Scientist: What is the target, and where does the binder sit?

Colleague: It is the transcription factor Pcc1, from Saccharomycetales yeasts. A helical minibinder of 89 residues lies against a mostly helical patch of it. The structures are computed, and every effect on binding comes from calculation rather than experiment.

Scientist: The target sequence is: MSLDYKLELRVPFETARQAEIAYNSLIPDPVLKGNEININYSVDNNELVANFAGVSDKMIRVAISNTIDNIKVIIETMDAFDGKKDQTWSVEAKE

The starting binder is: SSKYEKYMKRLLELLRKILNEEELEAAIELMEEMYELLMQYEEEGVSAEKVEEKFNERLEAFREKFKDSKEGQKAAKKFQVIFQYLLNQ

The two are predicted to dock like this:
Amino acid sequence: MSLDYKLELRVPFETARQAEIAYNSLIPDPVLKGNEININYSVDNNELVANFAGVSDKMIRVAISNTIDNIKVIIETMDAFDGKKDQTWSVEAKE
Amino acid sequence: SSKYEKYMKRLLELLRKILNEEELEAAIELMEEMYELLMQYEEEGVSAEKVEEKFNERLEAFREKFKDSKEGQKAAKKFQVIFQYLLNQ
Repeated sequence: MSLDYKLELRVPFETARQAEIAYNSLIPDPVLKGNEININYSVDNNELVANFAGVSDKMIRVAISNTIDNIKVIIETMDAFDGKKDQTWSVEAKE
Repeated sequence: SSKYEKYMKRLLELLRKILNEEELEAAIELMEEMYELLMQYEEEGVSAEKVEEKFNERLEAFREKFKDSKEGQKAAKKFQVIFQYLLNQ
């Protein structure tokens, strides 16, 4: 089975520490369709980088949606614990 | 009081908003376990790796118990974030 479909997602955080916390909060997650998708997370300064490889465009879209949902929860939690104004750009799903 | 206490209180506030009674009871138990693990790391010098391994075991049990609950899964993610936040000074 070949993971021929690729995509890279970059999510900027206000600080490198925030990106590192997000990274450490994502890497233990089980991959939902392990044989059909591979996700590699890394940190580049203040950016969380997610590289997706999957068997189809559909699988990539599902994985991205799941990762974005998790990132929204991560950001929401960081805001709740660090106080306001630690993010310089908003995630529209916050509400 | 310990440096972790305010974060446990805040976490409890967040969890009460989204979890039902059964889920909340289990989450409180997980929060107490997380608190103990963080104290072992901070005060007893237990390595971050060992504390993280033990916490992940407890977290996975919580995820499995509430695998059909969207709110339970969101709670599990919040636990992961705050644990990493506190462990990763």

What touches what?

Colleague: Tyr7, Arg10, Leu11 and Leu14 of the binder's first helix gather around target Phe81. On its fourth helix, Val81 rests against target Ile74 and Thr77, Ile82 meets target Phe81, and Tyr85 hydrogen-bonds to target Arg17 and Asp82. Binder Arg63 and Lys77 form salt bridges with target Asp29. Each step is compared with the working design, the best so far.

Scientist: With K78Y, I82M and Y85F together, does the binder still hold on as well?

Colleague: No, it is predicted to hold less well. No reliable pose emerges, so the new contacts are unknown. Phenylalanine lacks the hydroxyl that binder Tyr85 could offer target Asp82, but the changes near target Thr77 and Phe81 may matter too.

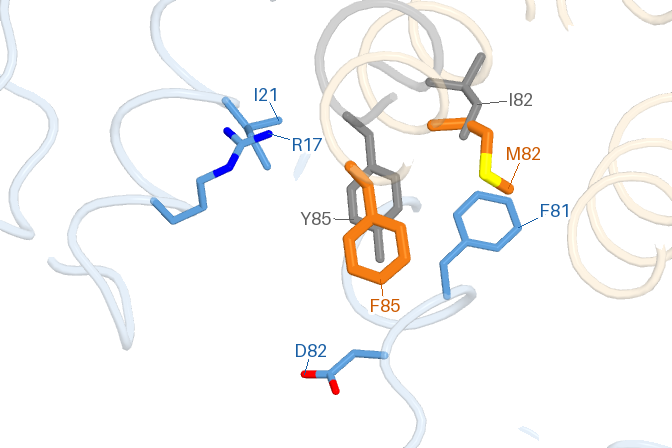
Binder Y85F and I82M near target Arg17, Ile21, Phe81 and Asp82, with old side chains gray, new ones orange and target residues blue. These views use one predicted model apiece and draw its polar contacts as dashes; the text counts only contacts that most of the models share.

Scientist: Does V81A bind more tightly or more loosely?

Colleague: More loosely, by prediction, and without a dependable pose. Alanine's lone methyl group probably cannot fill the space that binder Val81 occupies against target Ile74 and Thr77.

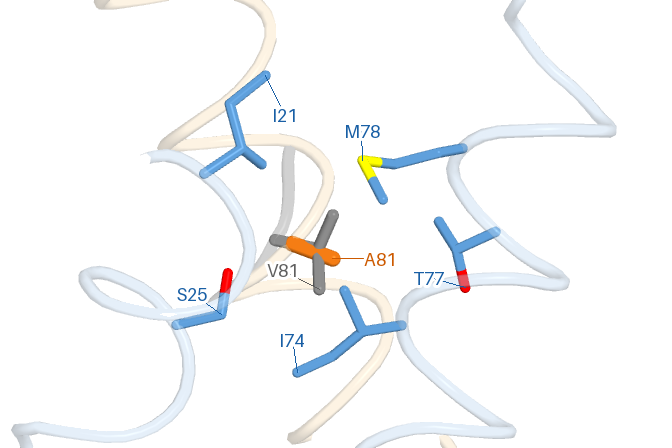
Binder V81A with target Ile21, Ser25, Ile74, Thr77 and Met78.

Scientist: Is I82L worse at binding?

Colleague: No, it is predicted to be better, and it joins the working design. Both side chains touch target Phe81, but leucine branches farther from the backbone, which may suit the ring and the binder's helix better. Binder Lys78 also gains a hydrogen bond to target Thr77.

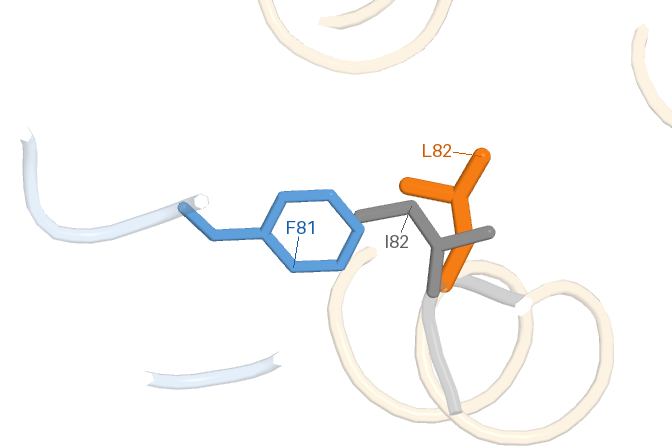
Binder I82L beside target Phe81.

Scientist: How is binding affected by R10K, L12Q and Q80S together?

Colleague: Negatively, in the prediction. Binder Lys10 keeps target Phe81 but loses Ala80, and Ser80 lacks the glutamine's hydrogen bond to the backbone of target Ser25. Binder Lys78 loses its new bond too. Position 12 has no lasting target contact either way, though a polar residue there might unsettle the binder's fold. The blame can't be assigned.

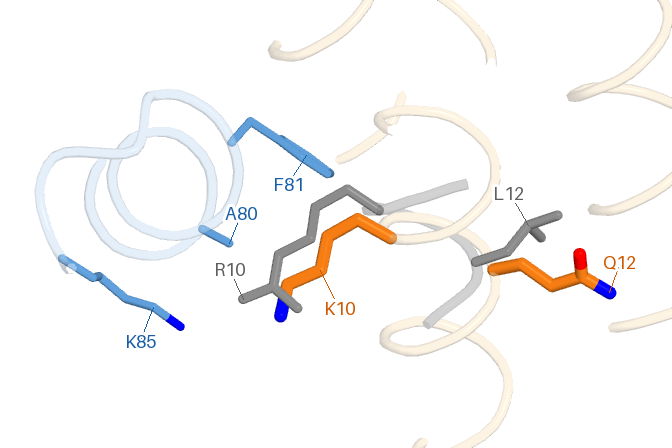
Binder R10K and L12Q with target Ala80, Phe81 and Lys85.

Scientist: Is complex formation favored or disfavored by K78S?

Colleague: Strongly disfavored, the calculation says, and the binder's placement becomes uncertain. Binder Lys78 lies along target Thr77 and hydrogen-bonds to it. Serine is probably too short to cover that surface, and it supports a helix less well.

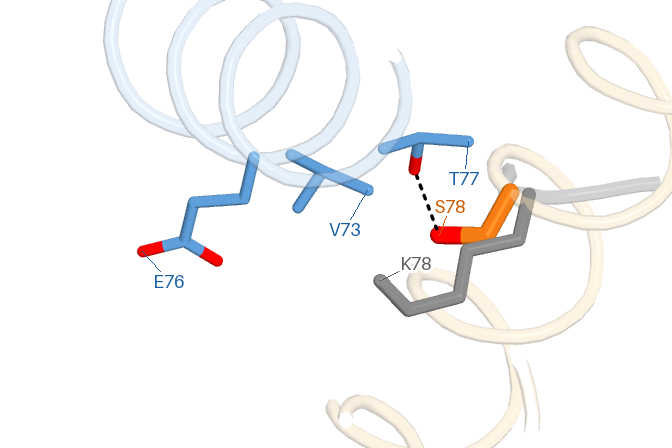
Binder K78S near target Val73, Glu76 and Thr77.

Scientist: Could K78H, V81L and Q89W together weaken the interaction?

Colleague: Yes, they are expected to weaken it greatly, and they yield no trustworthy pose. Histidine may not replace the binder's lysine along target Thr77, and leucine may crowd target Ile74 and Thr77. Binder Gln89 only grazes target Arg17, so it has little contact to lose, but no mutation is isolated.

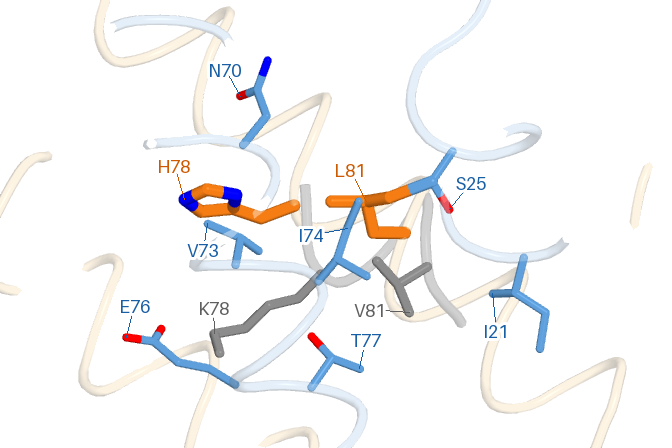
Binder V81L and K78H near target Ile21, Val73, Ile74 and Thr77.

Scientist: With R10K, K77L and Y85M, does it hold on as well as before?

Colleague: Yes, it is predicted to hold far better, and all three enter the working design. Binder Leu77 gives up lysine's salt bridge to target Asp29 and hydrogen bond to Ser25, and nestles against target Ser25, Asn70, Val73 and Ile74. Binder Met85 trades tyrosine's hydrogen bonds for a place against target Met78 and Phe81. Binder Lys10 meets target Ala80 and Phe81, as arginine does.

Scientist: So polar contacts are expendable?

Colleague: These seem to be, and binder Arg63 loses its salt bridge as well. Binder Val81 now also reaches target Ile21. I infer that covering this greasy surface outweighs polar bonds that compete with water, though no single mutation can take the credit.

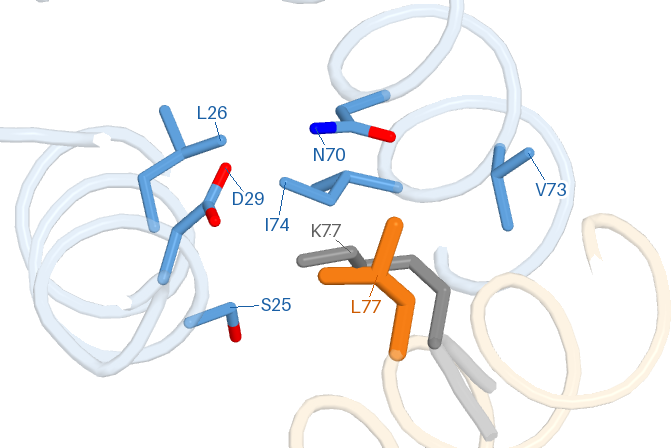
Binder K77L among target Ser25, Asp29, Asn70, Val73 and Ile74.

Scientist: Do L11Q, Q80N and M85Y together tighten or loosen binding?

Colleague: They are predicted to loosen it greatly. The pose shifts. Binder Asn80 and Tyr85 hydrogen-bond to target Ser25 and Gln18 respectively, but Gln11 leaves target Phe81, as do binder Lys10, Leu14 and Leu82. The new bonds apparently cannot make up for uncovering that ring.

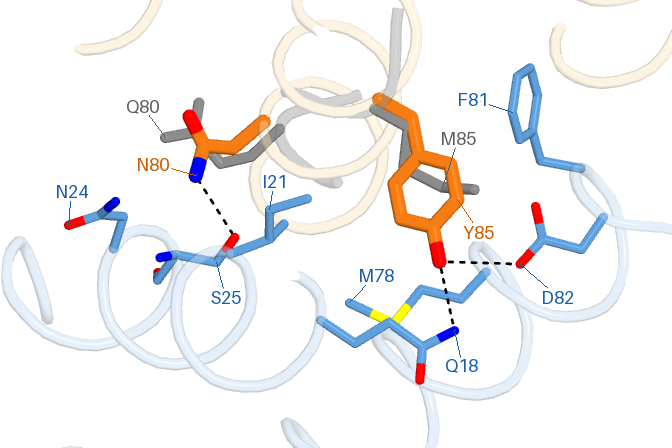
Binder M85Y and Q80N near target Gln18, Ile21, Ser25, Met78 and Phe81.

Scientist: Is K78M worse than the working design?

Colleague: No, it is computed to be about equivalent, so lysine stays. Binder Lys78 now leans on target Thr77 without a hydrogen bond, while methionine just brushes target Val73 and Thr77. The charge seems dispensable if the side chain remains long and flexible.

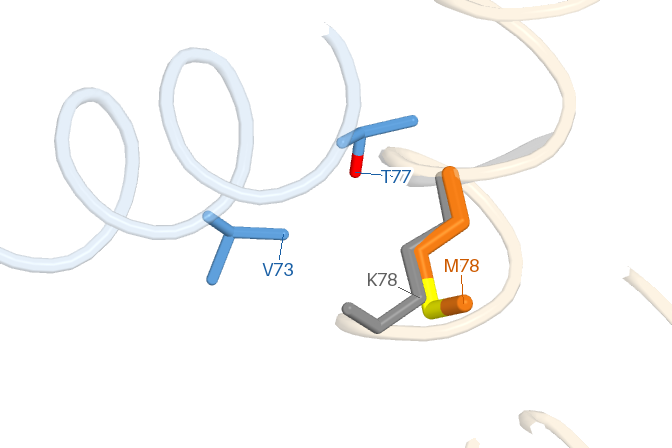
Binder K78M beside target Val73 and Thr77.

Scientist: What do V81L, L82M and Q84E do to binding?

Colleague: They hurt predicted binding badly, leaving no credible pose. Binder Val81 sits among target Ile21, Ile74, Thr77 and Met78, where leucine may not fit. Methionine could alter the contact with target Phe81, and glutamate brings a charge beside target Ile21. Any of these might be responsible.

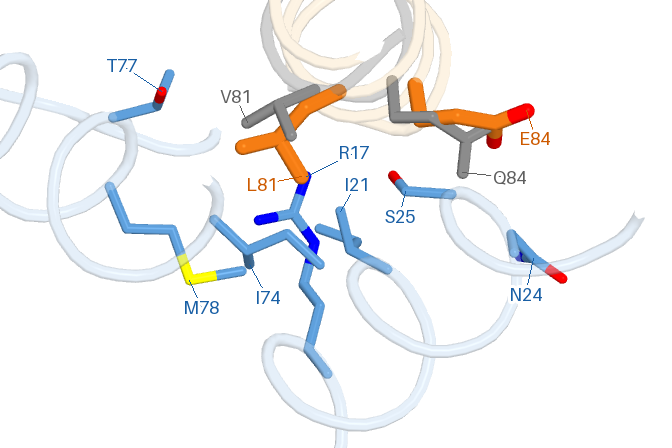
Binder V81L and Q84E near target Arg17, Ile21, Ile74, Thr77 and Met78.

Scientist: Does S47P favor or disfavor the complex?

Colleague: Neither, by prediction, and it is not kept. This binder loop position stays clear of the target with either residue. The hydrogen bond from binder Gln80 to the backbone of target Asn24 disappears, at no evident cost.

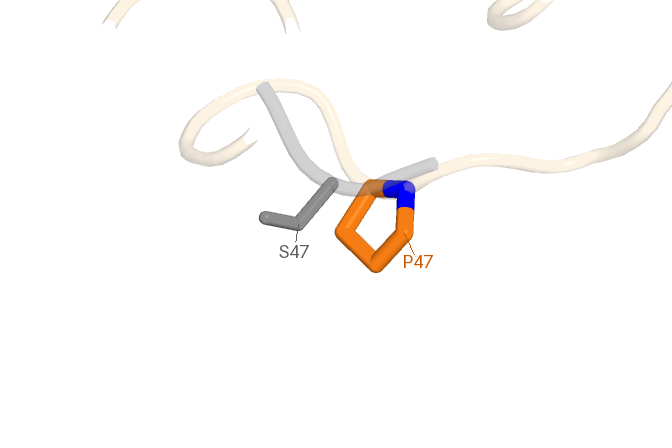
Binder S47P, with no target residue close enough to draw.

Scientist: Could K78F weaken the interaction?

Colleague: Yes, it is expected to. The ring touches target Val73 as well as Thr77, while binder Asn88 loses target Arg17. Since methionine is tolerated here, I suspect the ring's rigid bulk more than the missing charge.

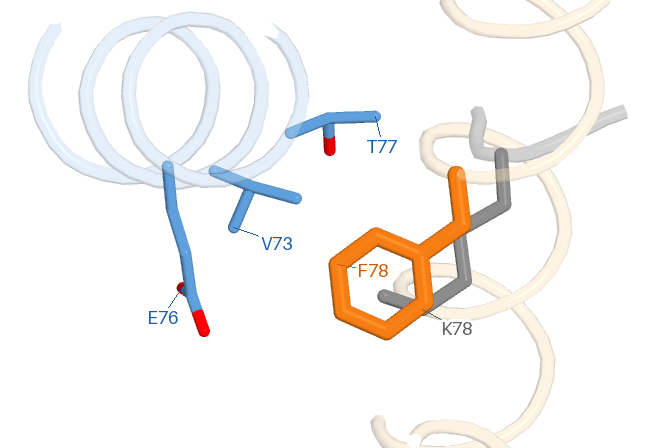
Binder K78F near target Val73, Glu76 and Thr77.

Scientist: Does a variant with L14I, K78A and V81A hold on as well?

Colleague: No, its predicted hold is far weaker. Binder Ile14 still meets target Phe81, although Leu11 no longer does. Binder Ala78 hardly reaches target Thr77, and Ala81 keeps Thr77 but loses target Ile21, Ile74 and Met78. That agrees with the earlier steps that shorten these two side chains separately.

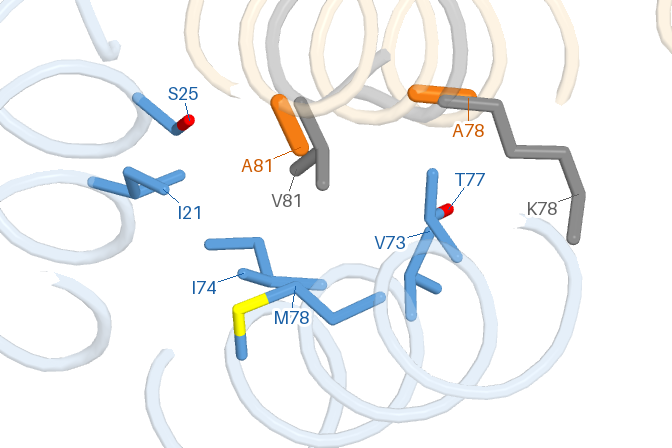
Binder V81A and K78A near target Ile21, Val73, Ile74, Thr77 and Met78.

Scientist: Does Q80S alone bind more tightly or more loosely?

Colleague: More tightly, in the prediction, and it joins the working design. Binder Gln80 hydrogen-bonds to the backbone of target Asn24, whereas serine bonds to target Ser25. Binder Gln84 gains bonds to target Ser25 and the backbone of Ile21, perhaps because serine leaves it room, though binder Leu11 loses target Phe81. The earlier setback involving Q80S has other mutations and a different background, so it is no verdict on serine.

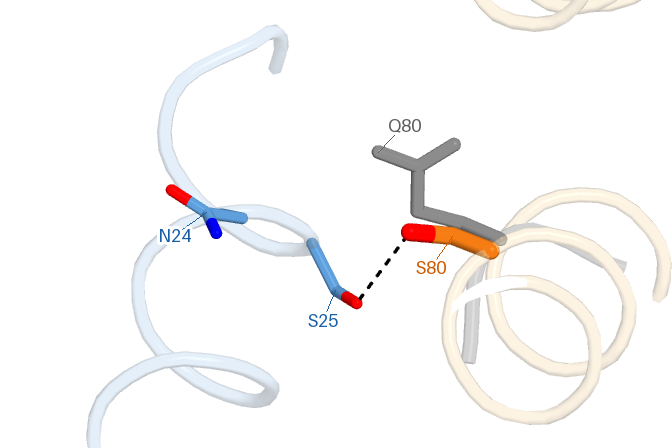
Binder Q80S beside target Asn24 and Ser25.

Scientist: Is L14M a worse binder?

Colleague: No, it is modelled as about equal, so leucine stays. Methionine keeps target Phe81 and adds target Ala80, while binder Lys10 loses target Trp89. Either hydrophobic side chain seems adequate here.

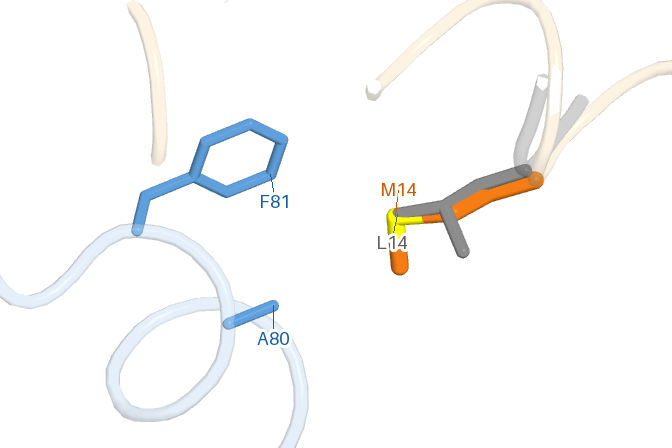
Binder L14M beside target Ala80 and Phe81.

Scientist: How does K65R affect binding?

Colleague: It doesn't really, by calculation, and it is left out. Neither residue at this spot on the binder's third helix makes lasting contact with the target, and the charge is unchanged. Binder Lys10 again loses target Trp89, suggesting that contact matters little.

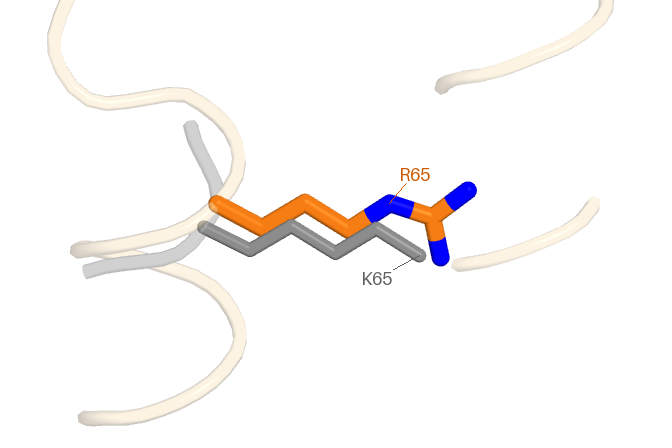
Binder K65R, with no target residue near enough to show.

Scientist: Is the complex favored or disfavored by S80N?

Colleague: Disfavored, the prediction says. Asparagine still hydrogen-bonds to target Ser25, through its backbone, and binder Leu11 regains target Phe81. But binder Gln84 loses its bonds to target Ile21, Asn24 and Ser25. The larger side chain probably disturbs that neighbor.

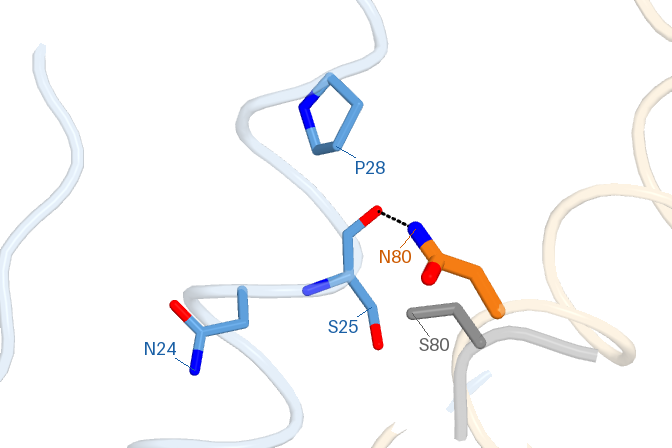
Binder S80N near target Asn24, Ser25 and Pro28.

Scientist: Could S80T weaken the interaction?

Colleague: Yes, it is expected to. Threonine touches target Ser25 without hydrogen-bonding to it, and binder Gln84 loses its bonds to target Ile21 and Ser25. The extra methyl group may crowd the site or misdirect the hydroxyl.

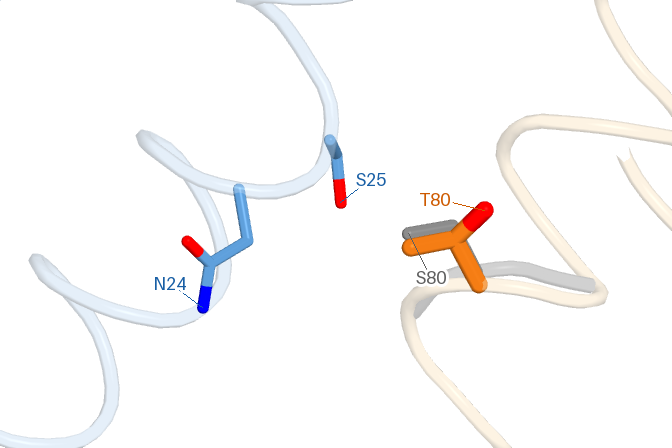
Binder S80T beside target Asn24 and Ser25.

Scientist: Which design is best overall?

Colleague: The one carrying R10K, K77L, Q80S, I82L and Y85M. It is predicted to bind far better than the start, with a confidently modelled interface.

Its sequence is: SSKYEKYMKKLLELLRKILNEEELEAAIELMEEMYELLMQYEEEGVSAEKVEEKFNERLEAFREKFKDSKEGQKAALKFSVLFQMLLNQ

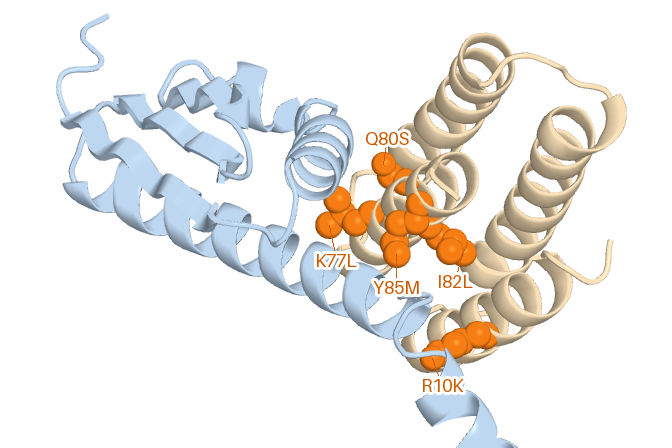
The whole final complex, with the target pale blue, the binder pale orange and side chains that differ from the start as orange spheres.

Scientist: What does this target want from a binder?

Colleague: The predictions favor a well-fitted hydrophobic face on the binder's fourth helix. Val81 fills the space among target Ile21, Ile74, Thr77 and Met78. Leu77 covers target Val73 and Ile74, and Met85 meets target Met78 and Phe81, although those two are only assessed together, alongside R10K. Target Phe81 is best kept enclosed, by binder Leu82, Tyr7, Lys10 and a leucine or methionine at 14.

At the polar edge, they favor serine at binder position 80, with Gln84 bonding to target Ile21, Asn24 and Ser25. Binder position 78 prefers a long, flexible chain such as lysine or methionine.

They argue against alanine at 81, serine or phenylalanine at 78, and anything larger than serine among the residues tried at 80. Leucine at 81 and methionine at 82 are suspect, but appear only in combinations. Extra hydrogen bonds seem a poor trade for uncovering target Phe81.